# Mutating a nanobody against Sm D2

The target was small nuclear ribonucleoprotein Sm D2.

Target sequence: MELEQPEVPKEGEGVAGPLSMLADAVKNSTQVLIALRNNRKLLARVRAFDRHFNMVLENVSVFWTEKGGKGRGVKRAEDVEKDMFVSKMFLRGAGVVLVLKNPK

Starting nanobody, numbered sequentially along the chain: QVQLQESGGGLVQPGGSLRLSCAASGFTVRTSLTNWVRQAPEKGLEWVSAIFGRRGLTMYKDSVKGRFTVSRDNAKNTLYLQMNSLKPEDAAQYYCAKQGFSRSGDFAYRGQGTQVTVSS

All structures and binding effects described here were computed, and none was tested experimentally.

1. The first candidate changed binder Leu33 to Val in CDR1, where the leucine rested against target Leu33 and Lys41. The variant was predicted to bind far more weakly than the parent, here the starting design. No reliable complex emerged, but valine was probably too short to reach this patch.

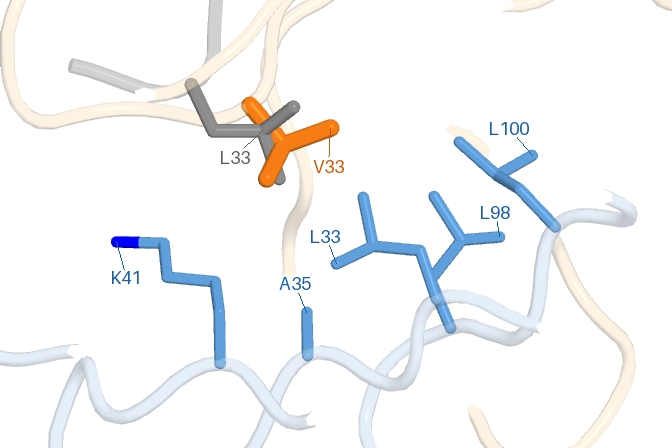
Leu33 to Val, with the old side chain gray, the new one orange, and target Leu33, Ala35, Lys41, Leu98 and Leu100 blue. Each close-up shows one of several predicted models, with close polar atoms joined by dashes; only those that persist from model to model count as bonds in the text.

2. Arg54 to Ser replaced a CDR2 residue that formed a salt bridge with target Glu81. Following this mutation, the binder was expected to hold about as tightly as the parent, which was retained. Ser54 made side-chain and backbone hydrogen bonds to Glu81, while a shift drew binder Leu57 off target Asn102. Those bonds may have compensated for the lost charge pair.

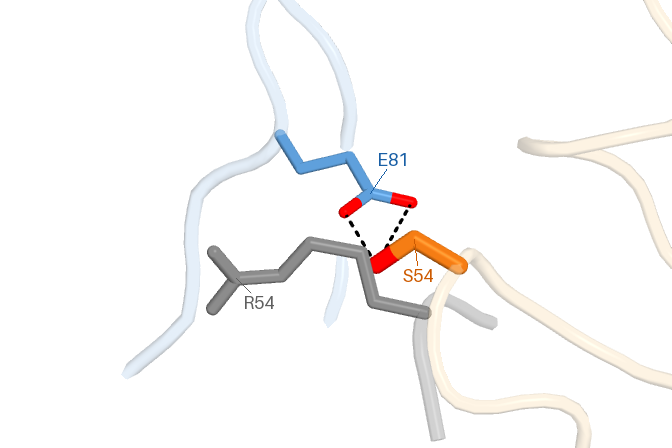
Arg54 to Ser, beside target Glu81.

3. Gly53 to Met in CDR2 came with Ser104 to Asn in CDR3. The glycine had grazed target Glu81, and the serine target Pro6, Val8 and Arg37. For the modelled complex, the pair sharply reduced affinity and was dropped. No dependable pose was found. Methionine might have crowded the loop, but this candidate could not separate the two mutations.

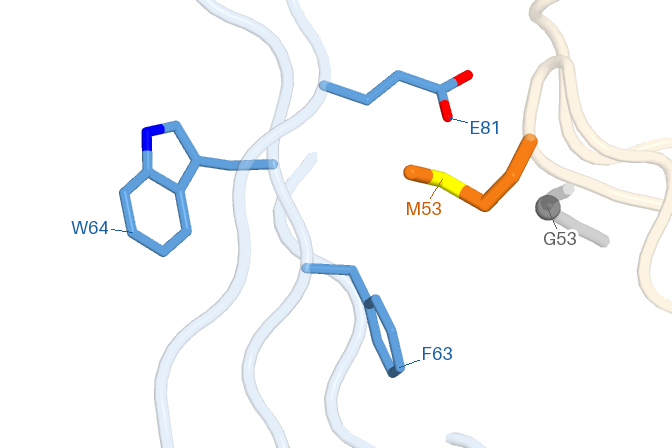
Gly53 to Met, near target Phe63, Trp64 and Glu81.

4. Leu57 to Met altered a CDR2 side chain lying against target Leu43 and Asn102. In terms of predicted binding, this was a step backward from the parent. The binder's placement became uncertain; branched leucine perhaps fitted this surface better than the more flexible methionine.

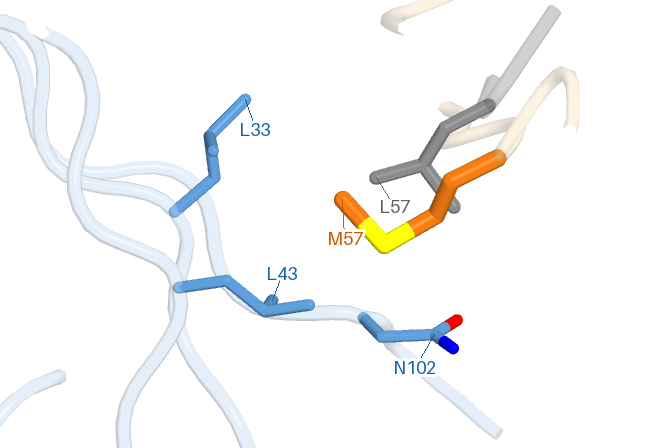
Leu57 to Met, with target Leu33, Leu43 and Asn102.

5. Arg103 to His and Ser104 to Asn were combined in CDR3. Both original residues brushed target Arg37, and the serine also skimmed Pro6 and Val8. The candidate roughly matched the parent in computed binding and was not adopted. In a shifted pose, His103 still brushed Arg37, Asn104 had no lasting partner, and binder Lys65 met target Pro103. Tolerance of Asn104 here made Met53 the likelier cause of candidate 3's loss.

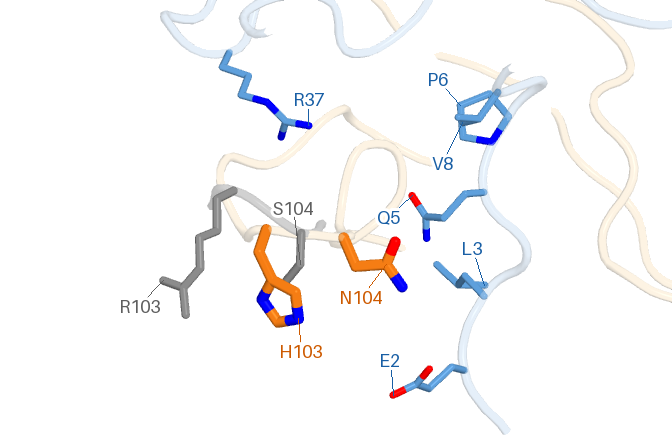
Arg103 to His and Ser104 to Asn, with target residues including Pro6, Val8 and Arg37.

6. Thr58 to Pro changed a CDR2 residue in marginal contact with target Pro103. In silico, it lowered affinity greatly relative to the parent. No convincing complex remained. So slight a contact hardly explained the loss, but proline, which lacks an amide hydrogen, may have distorted the backbone between binder Leu57 and Met59, both interface residues.

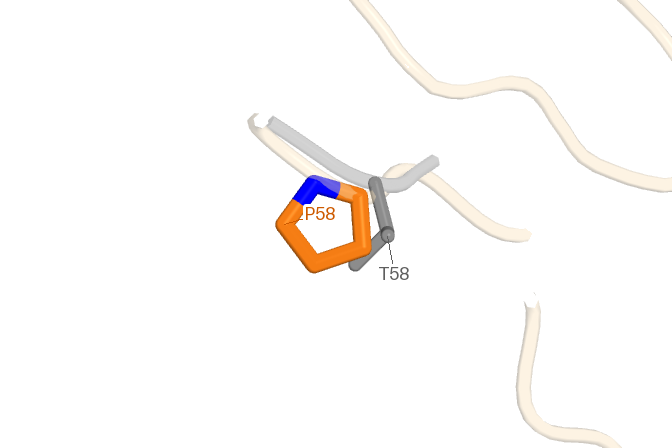
Thr58 to Pro, with no target residue near enough to draw.

7. Gly100 to Glu added a charged side chain at a CDR3 position with no persistent target contact. This variant was expected to show much weaker binding than the parent. Its pose was unresolved, and the contacts offered no explanation. The loop possibly needed glycine's small size or backbone freedom.

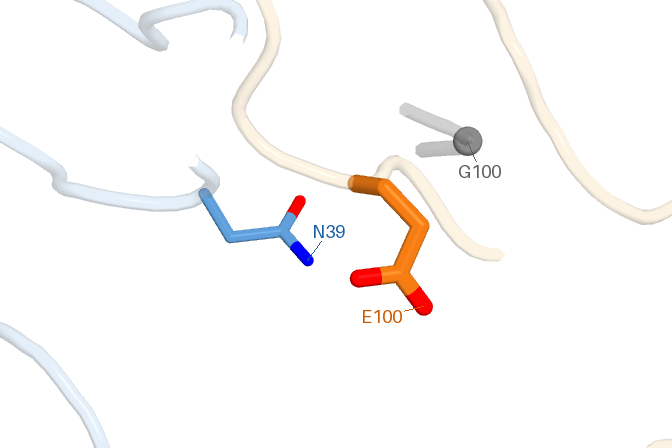
Gly100 to Glu, overlaid on the parent's pose near target Asn39.

8. Phe52 to Val removed a CDR2 ring nestled against target Leu33, Lys41 and Phe63. After this mutation, the binder was predicted to hold the target far less tightly. It could not be placed reliably. Valine, although hydrophobic, presumably could not span the surface that the ring had covered.

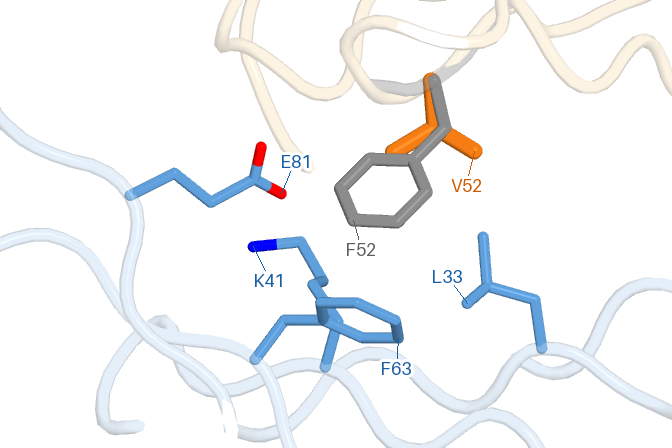
Phe52 to Val, overlaid on the parent's pose with target Leu33, Lys41, Phe63 and Glu81.

9. Thr31 to Ile in CDR1 accompanied Phe101 to Tyr in CDR3. The old residues only grazed target Thr65 and Arg37, respectively. In the modelled complex, the pair enhanced affinity, and this candidate became the parent. With the pose shifted, Ile31 lay against target Thr65, Asp79 and Glu81, Tyr101 met target Asn39, and binder Arg54 gained a backbone hydrogen bond to Glu81. Fuller packing probably helped, though neither mutation could take sole credit.

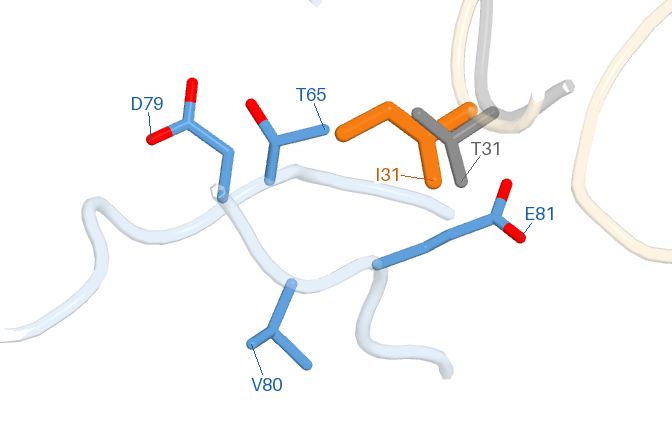
Thr31 to Ile, with target Thr65, Asp79, Val80 and Glu81.

10. Ser104 to Pro changed a CDR3 residue that now had no stable target contact. For predicted binding, it was an improvement over the parent and was carried forward. Pro104 settled against target Pro6 and Val97 as the pose moved, and binder Leu33 reached target Leu100. Backbone-to-backbone hydrogen bonds joined binder Thr58 to target Lys104 and binder Gly105 to target Val97. Proline plausibly supplied both a nonpolar surface and a favorable loop shape.

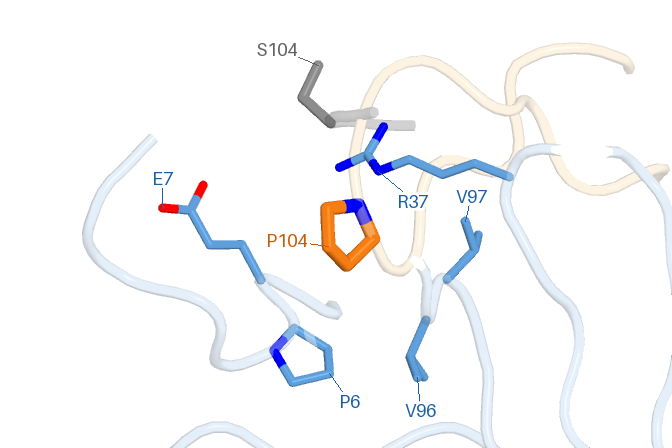
Ser104 to Pro, with the old binder overlaid on the new pose near target Pro6, Arg37 and Val97.

11. Phe107 to Tyr added a hydroxyl to a CDR3 ring that lightly touched target Leu98. The candidate underperformed the parent in computed binding. Tyr107 leaned on target Leu3 in an altered pose, which lost both new backbone bonds and the contact of binder Pro104 with target Val97. Accommodating the hydroxyl may have pulled the loop out of position.

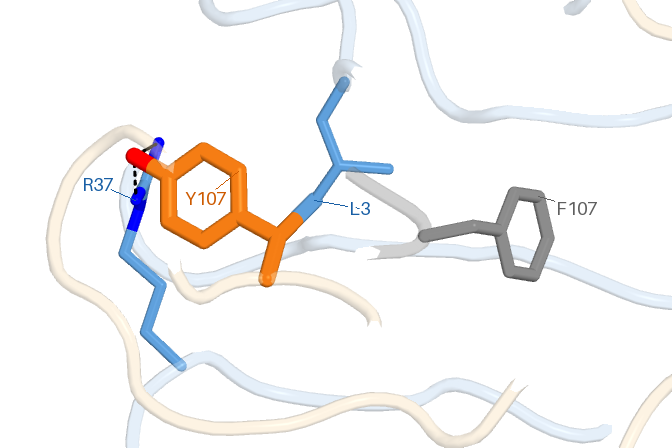
Phe107 to Tyr, with the old binder overlaid on the new pose near target Leu3 and Arg37.

12. Ile31 to Gln put a polar amide where CDR1 pressed against target Thr65, Asp79 and Glu81. In silico, affinity fell far below the parent's. Gln31 only skimmed the two acidic residues. The binder shifted: its Leu57 gained target Leu43, its Met59 traded target Pro103 for Asn102, and its Thr58 lost the bond to target Lys104. Isoleucine likely suited this polar patch by fitting against the carbon portions of its side chains.

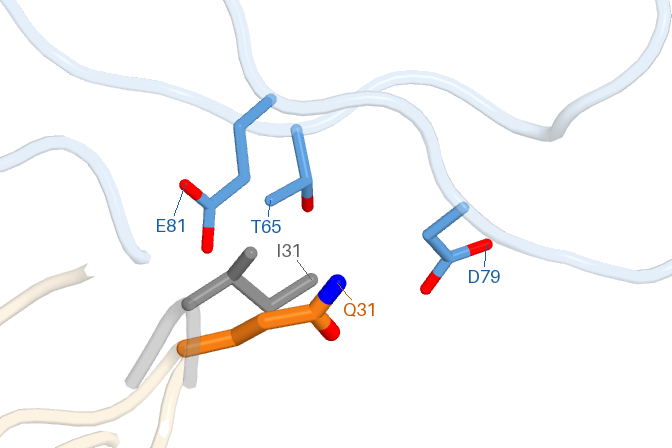
Ile31 to Gln, with target Thr65, Asp79 and Glu81.

13. Asn35 to Tyr enlarged a CDR1 residue at the fringe of target Leu98 and Leu100. The variant was predicted to show weaker binding than the parent. Tyr35 did pack against Leu98, but binder Leu33 lost target Leu100, and binder Tyr101 lost a contact with target Arg37. The bulky ring seemingly gained its contact at the expense of others.

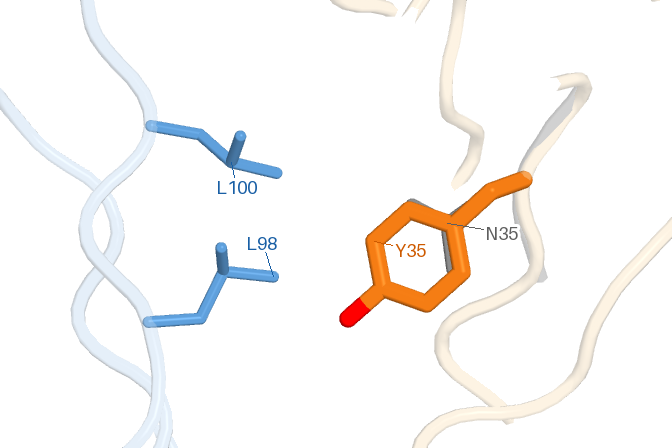
Asn35 to Tyr, beside target Leu98 and Leu100.

14. Phe52 to Pro in CDR2 was paired with Gln99 to Tyr in CDR3. The phenylalanine covered target Leu33, Lys41 and Phe63, while the glutamine lay against target Val97 and Leu98. Following these mutations, the binder was expected to bind far less tightly than the parent. No trustworthy pose resulted. Losing the ring at position 52 could have sufficed, as in candidate 8, although Tyr99 may also have contributed.

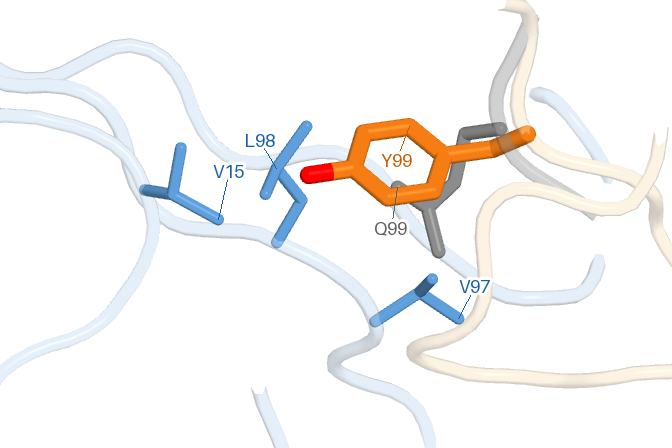
Gln99 to Tyr, overlaid on the parent's pose with target Val15, Val97 and Leu98.

15. Arg30 to Ser removed a CDR1 charge in glancing contact with target Glu78. For the modelled complex, the change was essentially neutral for affinity, and the parent stayed. Ser30 found no steady partner, suggesting that the arginine had added little despite the opposite charge nearby.

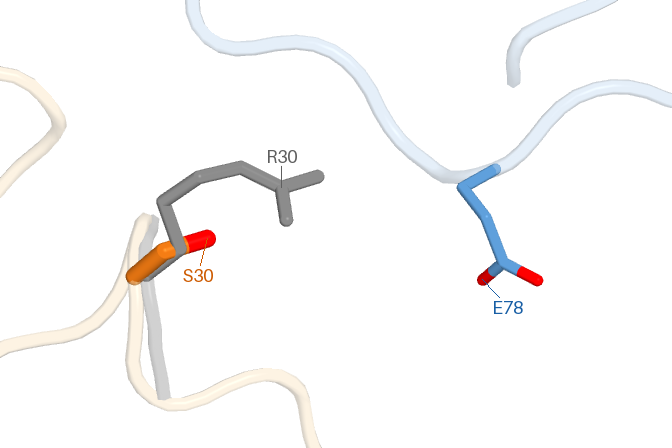
Arg30 to Ser, near target Glu78.

16. Pro104 to Asn replaced the CDR3 ring resting on target Pro6 and Val97. In predicted binding, this was a step back from the parent. Asn104 made no lasting contact, the pose shifted, binder Thr58 and Gly105 lost their backbone bonds to the target, and binder Tyr101 left target Arg37. Like serine, asparagine apparently lacked proline's packing and rigidity.

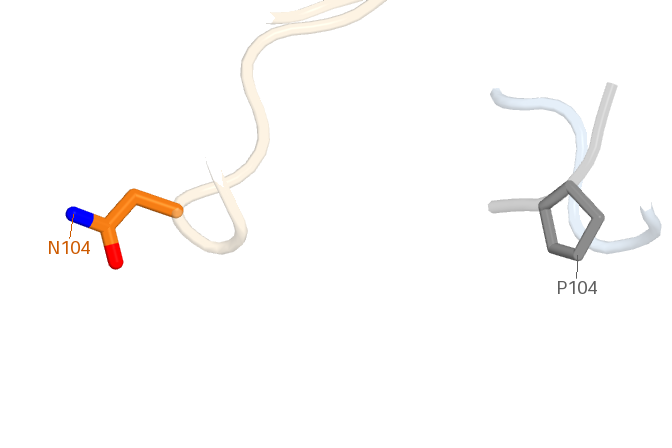
Pro104 to Asn, with the old binder overlaid on the new pose and no target residue close enough to draw.

17. Asp106 to Pro changed a CDR3 residue that had touched target Val97 at the start but had no steady contact in the parent. The candidate outperformed the parent in computed binding and replaced it. Pro106 lay against target Val97 and Leu98, and binder Gln99 regained a hydrogen bond to the backbone of target Leu36. The shift cost binder Tyr101 its contact with target Arg37 and its hydrogen bond to Asn39, and took binder Pro104 off Val97. A rigid, nonpolar ring probably suited this hydrophobic strand well enough to outweigh those losses.

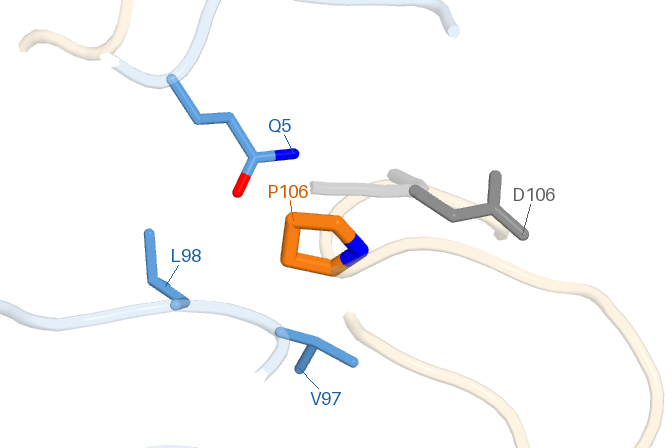
Asp106 to Pro, with the old binder overlaid on the new pose near target Gln5, Val97 and Leu98.

18. Gln99 to Asp and Tyr101 to Phe were combined in CDR3. Both old residues touched target Asn39, and the glutamine also bonded to the backbone of target Leu36. In silico, the pair lowered affinity relative to the parent. In a shifted pose, Asp99 formed a salt bridge with target Lys41, Phe101 met target Arg37, and framework Trp47 reached target Val15. These gains apparently did not repay the lost interactions, though neither mutation was tested alone.

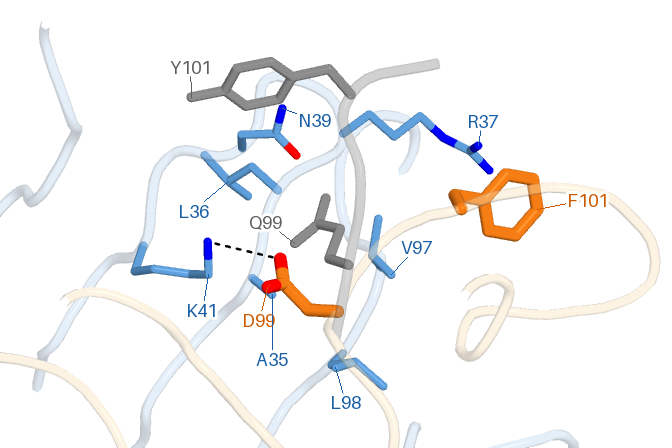
Gln99 to Asp and Tyr101 to Phe, with target residues including Leu36, Arg37, Asn39 and Lys41.

Candidate 17 was the best overall and was predicted to bind far better than the start, with a confidently modelled interface. It carried Thr31 to Ile, Phe101 to Tyr, Ser104 to Pro and Asp106 to Pro.

Final sequence: QVQLQESGGGLVQPGGSLRLSCAASGFTVRISLTNWVRQAPEKGLEWVSAIFGRRGLTMYKDSVKGRFTVSRDNAKNTLYLQMNSLKPEDAAQYYCAKQGYSRPGPFAYRGQGTQVTVSS

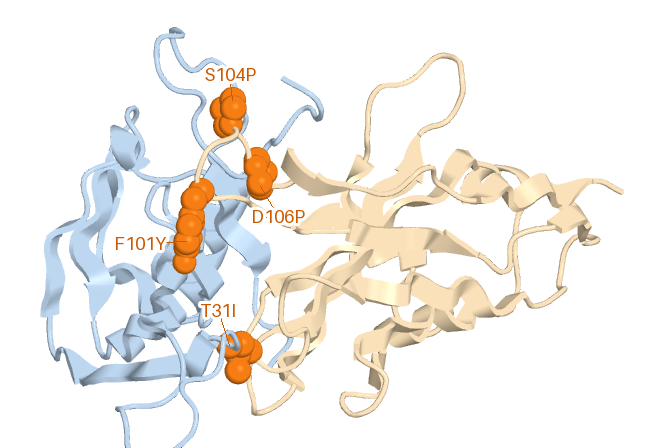
The final complex, with the target pale blue, the binder pale orange, and side chains that differ from the start as orange spheres.

The predictions favored a binder that laid well-fitted nonpolar side chains across the target's strands. Binder Leu33 and aromatic Phe52 covered target Leu33 and Lys41, with the ring also reaching Phe63. Binder Leu57 met target Leu43, binder Trp47 and Met59 covered target Leu100, and binder Ile31 fitted against target Thr65 and Asp79 through Glu81. In CDR3, the favored combination was Gln99 bonding to the target backbone, Tyr101 beside target Asn39, and prolines at 104 and 106, the latter on target Val97 and Leu98.

The binder's arginines at 30, 54 and 103 appeared replaceable. The predictions argued against smaller side chains at binder positions 33 and 52, glutamine at 31, methionine at 57, proline at 58, tyrosine at 35 or 107, and bulky replacements for Gly100 and probably Gly53. They favored adding contacts while preserving the central packing and the loop shapes that supported it.